User: The target is interleukin-8 from teleost fish: MCLKLESRVIPQNSLRSVEIFPKGSHCKNTEVIAGLVSGEKICLNPQTMWVKKLIRFIEKKEKMIRKA

The starting nanobody, numbered sequentially, is: QVQLVESGGGSVQAGGSLRLSCAASGNTFSIFNVGWFRQAPGKEREGVAALAEFDGTTYYADSVKGRFTVSLDNAKNTVYLQMNSLKPEDTALYYCAARVIRFQGRRVLLSNYDYWGQGTQVTVSA

Computed backbone of the complex, before any changes:
């Protein structure tokens, strides 16, 4: 459950995990939670272009891995 | 299991150029990004350049900005480091390294730089 969104671009070297909770019966809006190298977890703003690109890239990779 | 092989190293006079290649094989679908690193004798390994494939963002160490360019080959699975205006202080063993992506349900894990090539020597003489 995200209370505040981070809209700034996170340096990619700081990212260690991403959890994507799609819009659905559980959540009204898509939530994207990033885990940082520090151990901190933050909610990314899914409306920012860099987050959209990240999500699209992850989804593309998932599809390619499943086909392989 | 990702394998990385560097090539393109060699000896060159100051002011010269070299292009390094990092060819990836194995589970290349899993690659999140590739970075270039270097290590001179008696010094710690340092990051030189990196490319984030998802948005095209590049990073360069201050010592190489404007002289080095990292790029991804459209043909696939090869990252290049174009090195121009080389200086003797650029002499080092150059490595490429990869971070990979793993899926655990909705959780996506991005590794540290866990996959490394053997390195390619670059020697720049005065």
């Amino acid at each position: 459950m995200c209370l505040k969104l981070e809209s700034r671009v996170i340096p990619q070297n700081s990212l260690r995990s991403v959890e994507i909770f799609p819009k659905g019966s559980h959540c009204k809006n898509t939530e994207v939670i990033a885990g940082l190298v520090s151990g901190e977890k933050i909610c990314l703003n899914p409306q920012t272009m860099w987050v959209k690109k990240l999500i699209r890239f992850i989804e593309k990779k998932e599809k390619m891995i499943r086909k392989a | 299991q990702v394998q990385l092989v560097e090539s393109g190293g060699g000896s060159v006079q100051a002011g010269g150029s070299l292009r390094l290649s990092c060819a990836a094989s194995g589970n290349t679908f899993s690659i999140f990004n590739v970075g270039w690193f270097r290590q001179a004798p008696g010094k710690e390994r340092e990051g030189v350049a990196a490319l984030a494939e998802f948005d095209g963002t590049t990073y360069y160490a201050d010592s190489v900005k404007g002289r080095f360019t990292v790029s991804l080959d459209n043909a696939k699975n090869t990252v290049y480091l174009q090195m121009n205006s080389l200086k003797p202080e650029d002499t080092a063993l150059y490595y490429c390294a990869a971070r990979v992506i793993r899926f655990q349900g909705r959780r996506v894990l991005l590794s540290n730089y866990d996959y490394w090539g053997q390195g390619t020597q670059v020697t720049v003489s005065a």

Model: All structures and binding effects here are computed estimates, untested by experiment.

User: The first candidate edits the binder's CDR2: A to H at position 52 and D to W at position 55. A52 grazes the target's Q12, and D55 its K53. Would the pair bind any differently?

Model: Yes, more weakly, by prediction. H52 hydrogen-bonds to Q12 and W55 meets target V9 and Q12, but binder F29 loses its hold on the target's long helix. The added bulk may shift the binder.

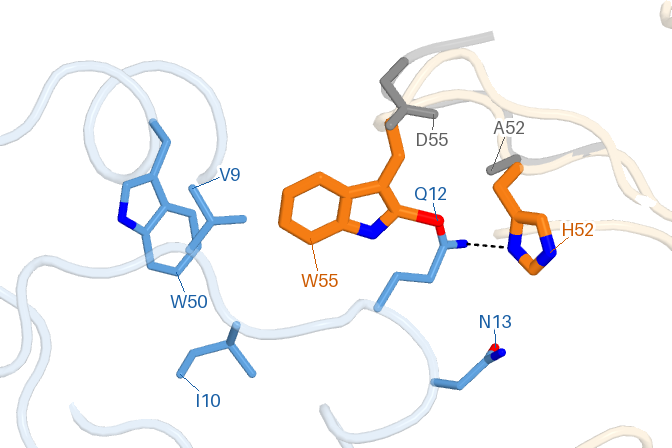
H52 and W55 near target V9 and Q12, with the old binder overlaid on the new pose (old side chains gray, new orange, target blue). These views use one predicted model apiece and draw its polar contacts as dashes; some don't hold up in repeat predictions, and the text doesn't count them.

User: What is the expected outcome of F to D at position 54 with R to N at position 106, in CDR3? F54 lies against target W50, K53, L54 and F57, and R106 against F21.

Model: Probably diminished binding. D54 hydrogen-bonds to target Q12 but keeps only F57 from that patch, while N106 trades F21 for hydrogen bonds to the I20 backbone. Polar gains may not repay the lost nonpolar contact.

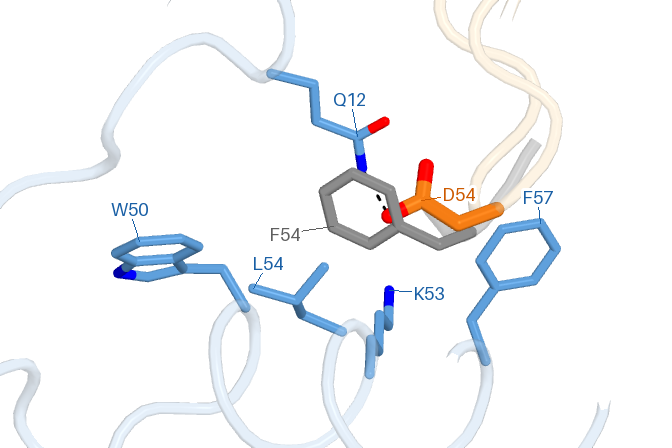
F to D at position 54, beside target W50, L54 and F57.

User: Predict how N to T at position 33, in CDR1, affects complex formation. N33 rests against target Q12.

Model: It is predicted to be unaffected. T33 adds a hydrogen bond to Q12, perhaps offset by binder I31 losing its backbone bond to target K61.

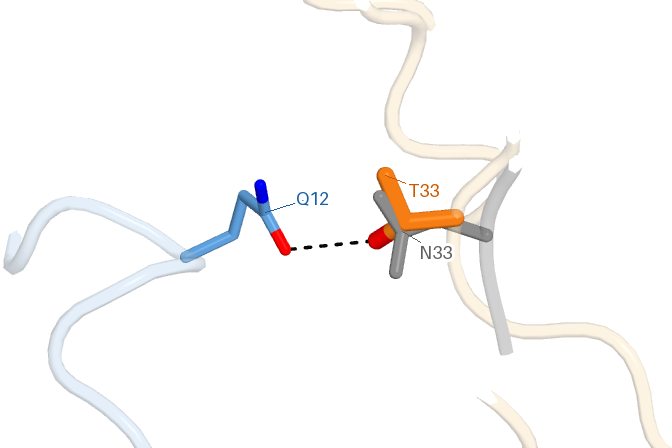
N to T at position 33, beside target Q12.

User: Next come F to N at position 103 and R to M at position 107. F103 covers target I58, K61, E62 and I65, and R107 forms a salt bridge with E19. True or false: this candidate binds less tightly.

Model: True, as modelled. N103 reaches only E62, and M107 touches target S17 and E19 without a salt bridge. Uncovering the helix's isoleucines is a plausible cost, though neither edit is isolated.

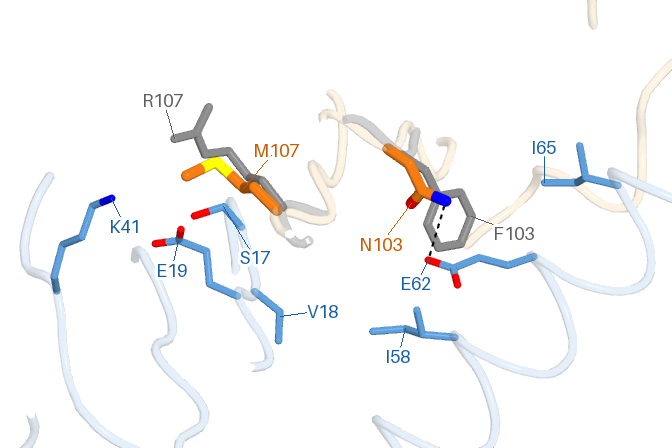
N103 and M107, with target E19, I58, E62 and I65.

User: Would A to Y at position 52 with I to E at position 101 be a step backward? A52 only brushes target Q12, and I101 brushes I58.

Model: Yes, predicted binding worsens sharply. Y52 meets Q12 and hydrogen-bonds to the target's N13 backbone, and E101 touches K61. Crowding at 52 or a charge beside the hydrophobic helix face could be responsible.

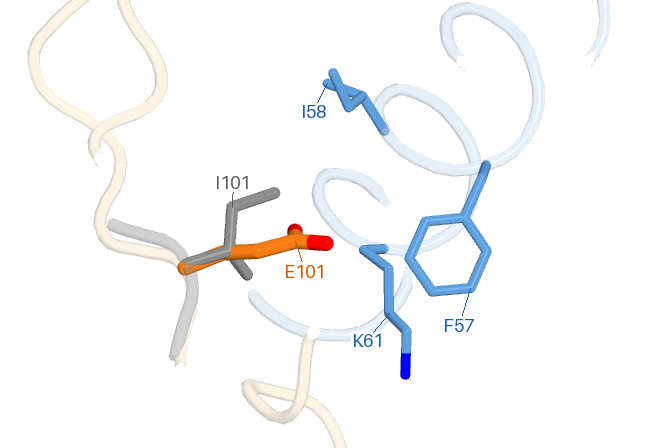
I to E at position 101, near target F57, I58 and K61.

User: Would R to G at position 106, where arginine leans on target F21, change binding?

Model: Yes, it is expected to weaken. G106 hardly reaches target E19 and I20, and the F21 contact disappears, suggesting that arginine's long side chain is useful there.

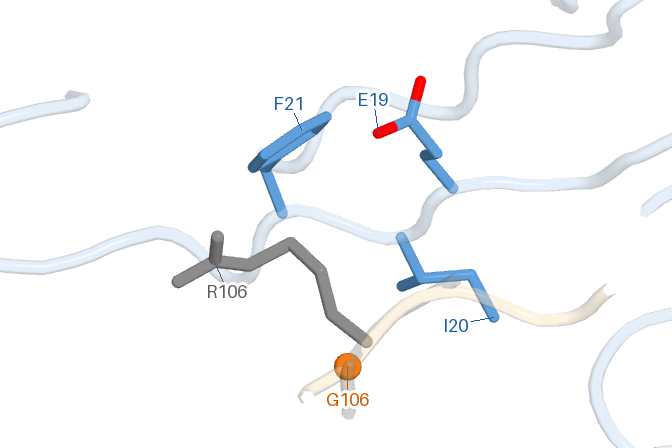
R to G at position 106, beside target E19, I20 and F21.

User: What should I expect from R to K at position 107, the salt-bridge partner of target E19?

Model: Probably unchanged binding. K107 touches target S17 and E19 and sits near the like-charged K41. The salt bridge goes, so it seems to contribute little.

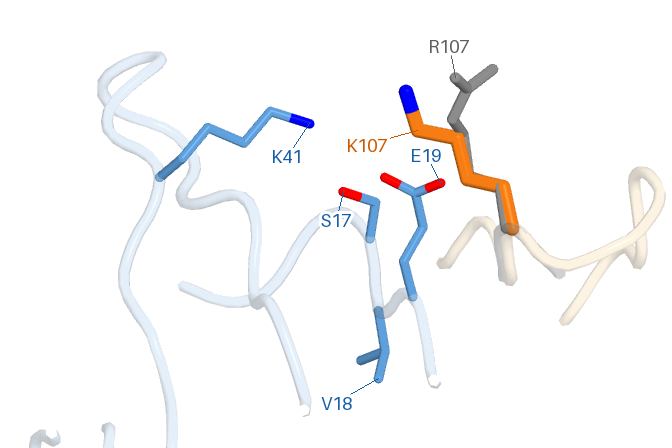
R to K at position 107, with target S17, E19 and K41.

User: How would A to N at position 50, in CDR2, affect complex formation? A50 scarcely contacts target Q12.

Model: It is predicted to be favoured, making this the current lead. N50 hydrogen-bonds to Q12, as does the binder's L51 backbone, and binder Y113 meets target N13. A small amide, able to donate and accept hydrogen bonds, likely suits the glutamine.

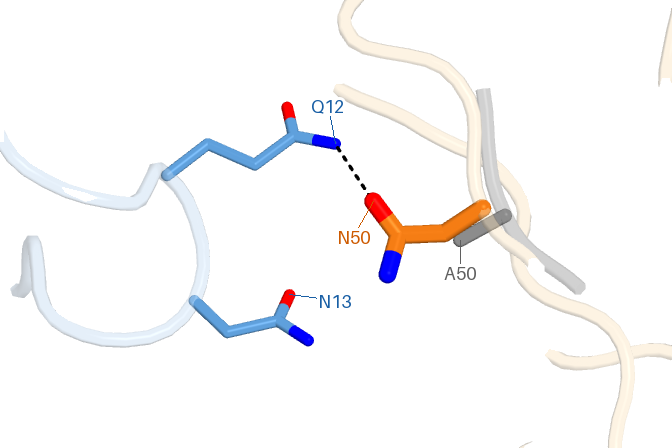
A to N at position 50, beside target Q12 and N13.

User: E53 sits against target F57. True or false: E to L at position 53 binds less tightly than the current lead.

Model: True, in the prediction. L53 still touches F57, but binder N33 and L51 lose target Q12, and I31 loses its bond to K61. Those indirect losses may explain it.

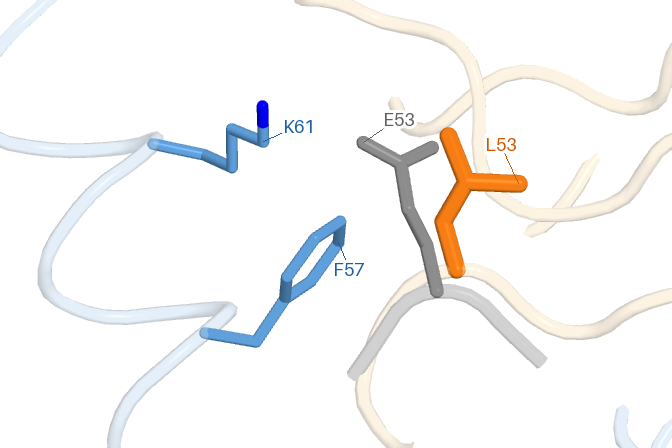
E to L at position 53, near target F57 and K61.

User: Would L to Y at position 51 with R to L at position 99 be a setback? L51's backbone bonds to target Q12, while R99, in CDR3, hydrogen-bonds to the Q12 and L15 backbones, close to the like-charged R16.

Model: Yes, a large predicted one. Neither new residue keeps steady target contact. Leucine's side chain cannot replace arginine's hydrogen bonds, a likely cost, though Y51 may share the blame.

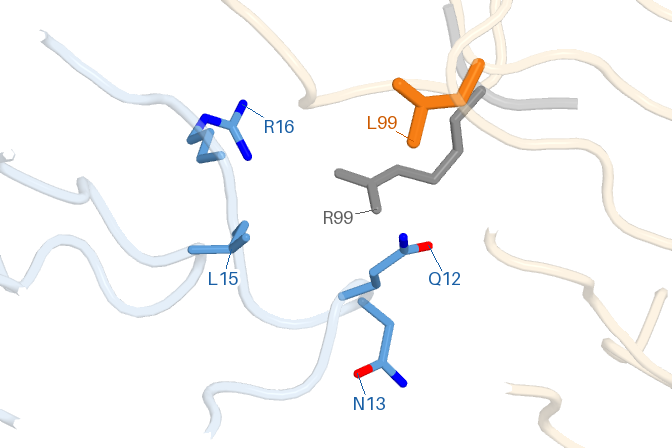
R to L at position 99, with target Q12, L15 and R16.

User: Would F to W at position 29 with F to V at position 103 bind differently? F29, in CDR1, touches target M64 and A68 and bonds to K61 through its backbone; F103 spans I58, K61, E62 and I65.

Model: Yes, more weakly, as computed. W29 keeps its partners and adds I65, but V103 retains only E62. Valine, though hydrophobic, may be too short.

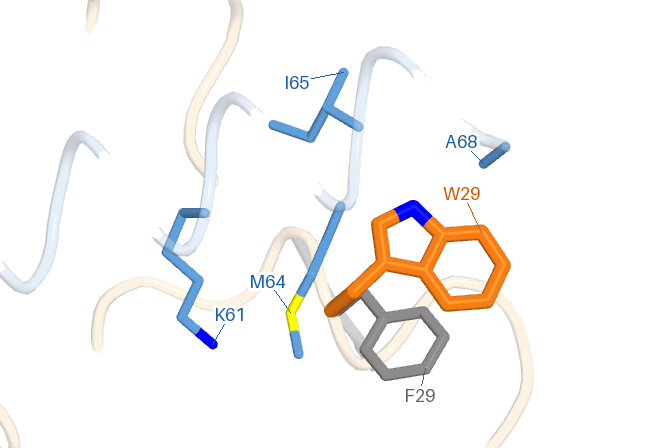
F to W at position 29, beside target K61, M64, I65 and A68.

User: What is the expected outcome of R to Y at position 106, next to target F21?

Model: Probably diminished binding. Y106 keeps F21 and adds target E19 and a backbone bond to I20, while binder L51 and Y113 lose Q12 and N13. The local contacts don't explain the decline.

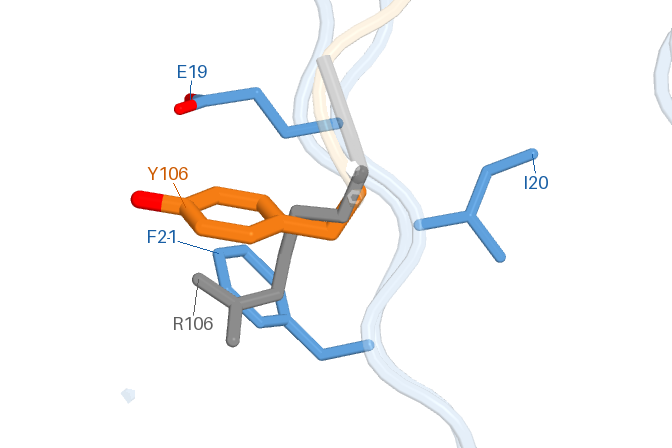
R to Y at position 106, beside target E19, I20 and F21.

User: Predict complex formation with F to D at position 29 and F to S at position 32. F29 contacts target K61, M64 and A68, and F32 contacts L54 and F57.

Model: It is predicted to be strongly disfavoured. D29 loses A68, S32 loses L54, and binder N50 and L51 lose their bonds to target Q12. Small polar residues probably cover this hydrophobic helix poorly.

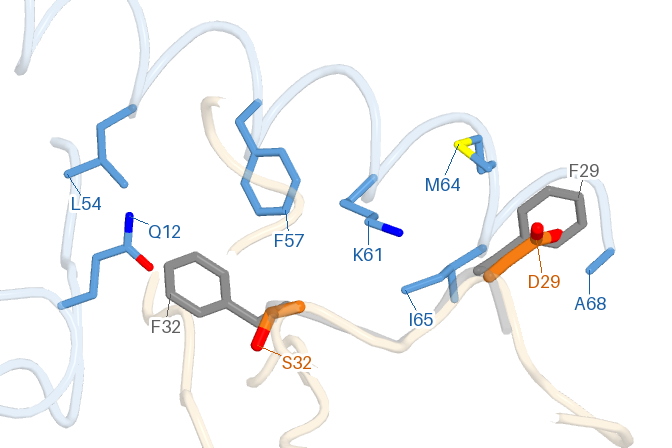
D29 and S32, with target L54, F57, M64 and A68.

User: In the current lead, R107 pairs with target E19, close to K41. True or false: R to K at position 107 now binds less tightly.

Model: False; predicted binding is roughly equal. K107 stays near K41 and loses E19 altogether, again suggesting a dispensable salt bridge.

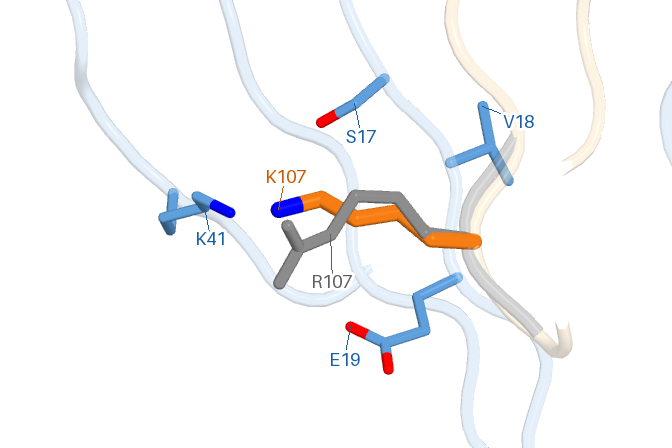
R to K at position 107, near target E19 and K41.

User: Would I to M at position 101, which touches target I58, be a step backward?

Model: No, a predicted step forward, and it becomes the current lead. M101 reaches target F57 and K61, probably because its unbranched, flexible chain fits along the helix. Binder E53 gains a salt bridge to K61 and R106 a backbone bond to I20, although F29 and I31 lose their bonds to K61.

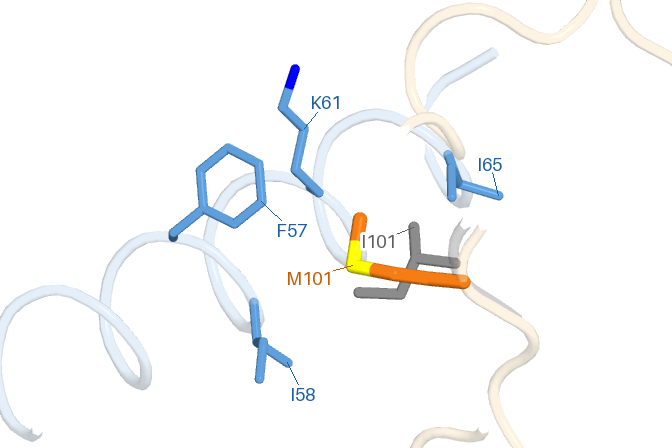
I to M at position 101, beside target F57, I58 and K61.

User: Would F to N at position 32 with L to E at position 110 alter binding? F32 contacts target L54 and F57; L110, in CDR3, contacts L15 and R16, with a backbone bond to R16.

Model: Yes, it should weaken, by prediction. N32 hydrogen-bonds to target Q12, but binder N50 and L51 stop doing so, and E110 keeps only the backbone bond. Both edits remove nonpolar contact, the likely cost.

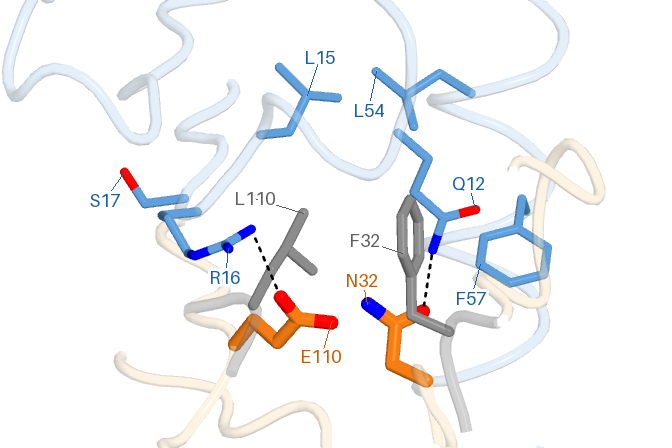
N32 and E110, with target Q12, L15, R16, L54 and F57.

User: What is expected from L to F at position 110, against target L15 and R16?

Model: Probably unchanged binding. F110 keeps those contacts and extends to target S17 and V18, while binder L51 loses its bond to Q12. Either hydrophobic side chain appears adequate.

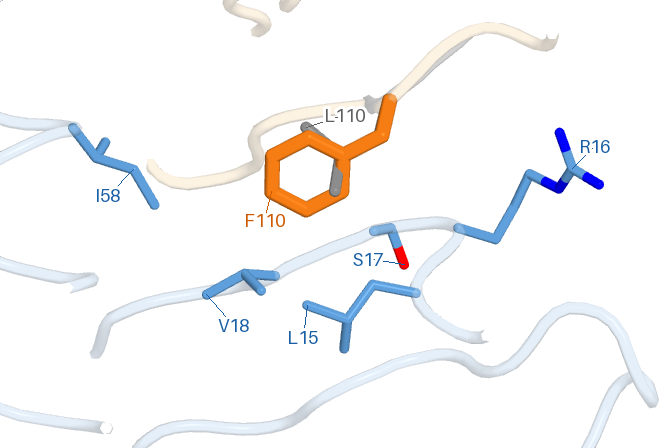
L to F at position 110, along target L15, R16, S17 and V18.

User: Predict complex formation with N to G at position 33 and E to L at position 53. N33 touches target Q12, while E53 touches F57 and pairs with K61.

Model: It is predicted to be favoured, so this becomes the current lead. G33 largely withdraws from Q12, and L53 keeps F57 without the salt bridge. Binder R99 gains another hydrogen bond to Q12, and F32 reaches target L15, perhaps using the room glycine leaves. L53 alone fared worse before M101 was present, so context seems to matter, and neither edit can claim the gain.

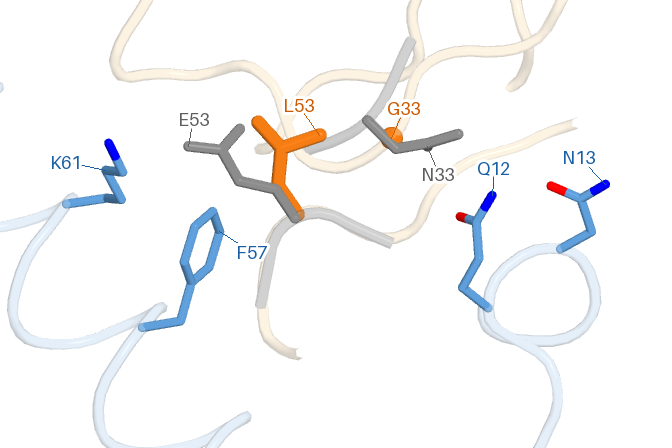
G33 and L53, with target Q12, F57 and K61.

User: Which design is best overall, and what does this target want?

Model: That last candidate, carrying G33, N50, L53 and M101, is predicted to bind far better than the start: QVQLVESGGGSVQAGGSLRLSCAASGNTFSIFGVGWFRQAPGKEREGVANLALFDGTTYYADSVKGRFTVSLDNAKNTVYLQMNSLKPEDTALYYCAARVMRFQGRRVLLSNYDYWGQGTQVTVSA

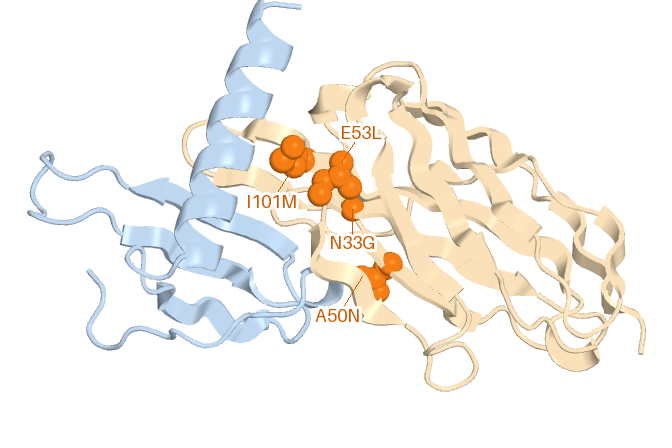
The final complex, with the target pale blue, the binder pale orange and changed side chains as orange spheres.

The predictions favour broad hydrophobic cover of the target's helix from W50 to I65, supplied by binder F29, F32, F54, F103 and a flexible M101. Around target Q12, they favour hydrogen bonds from binder N50 and R99, with G33 and L53 helpful as a pair. Along the target's strand from R16 to F21, they favour backbone pairing through binder positions 106, 108 and 110, with arginine at 106, leucine or phenylalanine at 110, and arginine or lysine at 107.

They argue against small or polar replacements for the phenylalanines, bulky rings at 52, glutamate at 101 or 110, and losing R99, although all of that evidence comes from paired edits.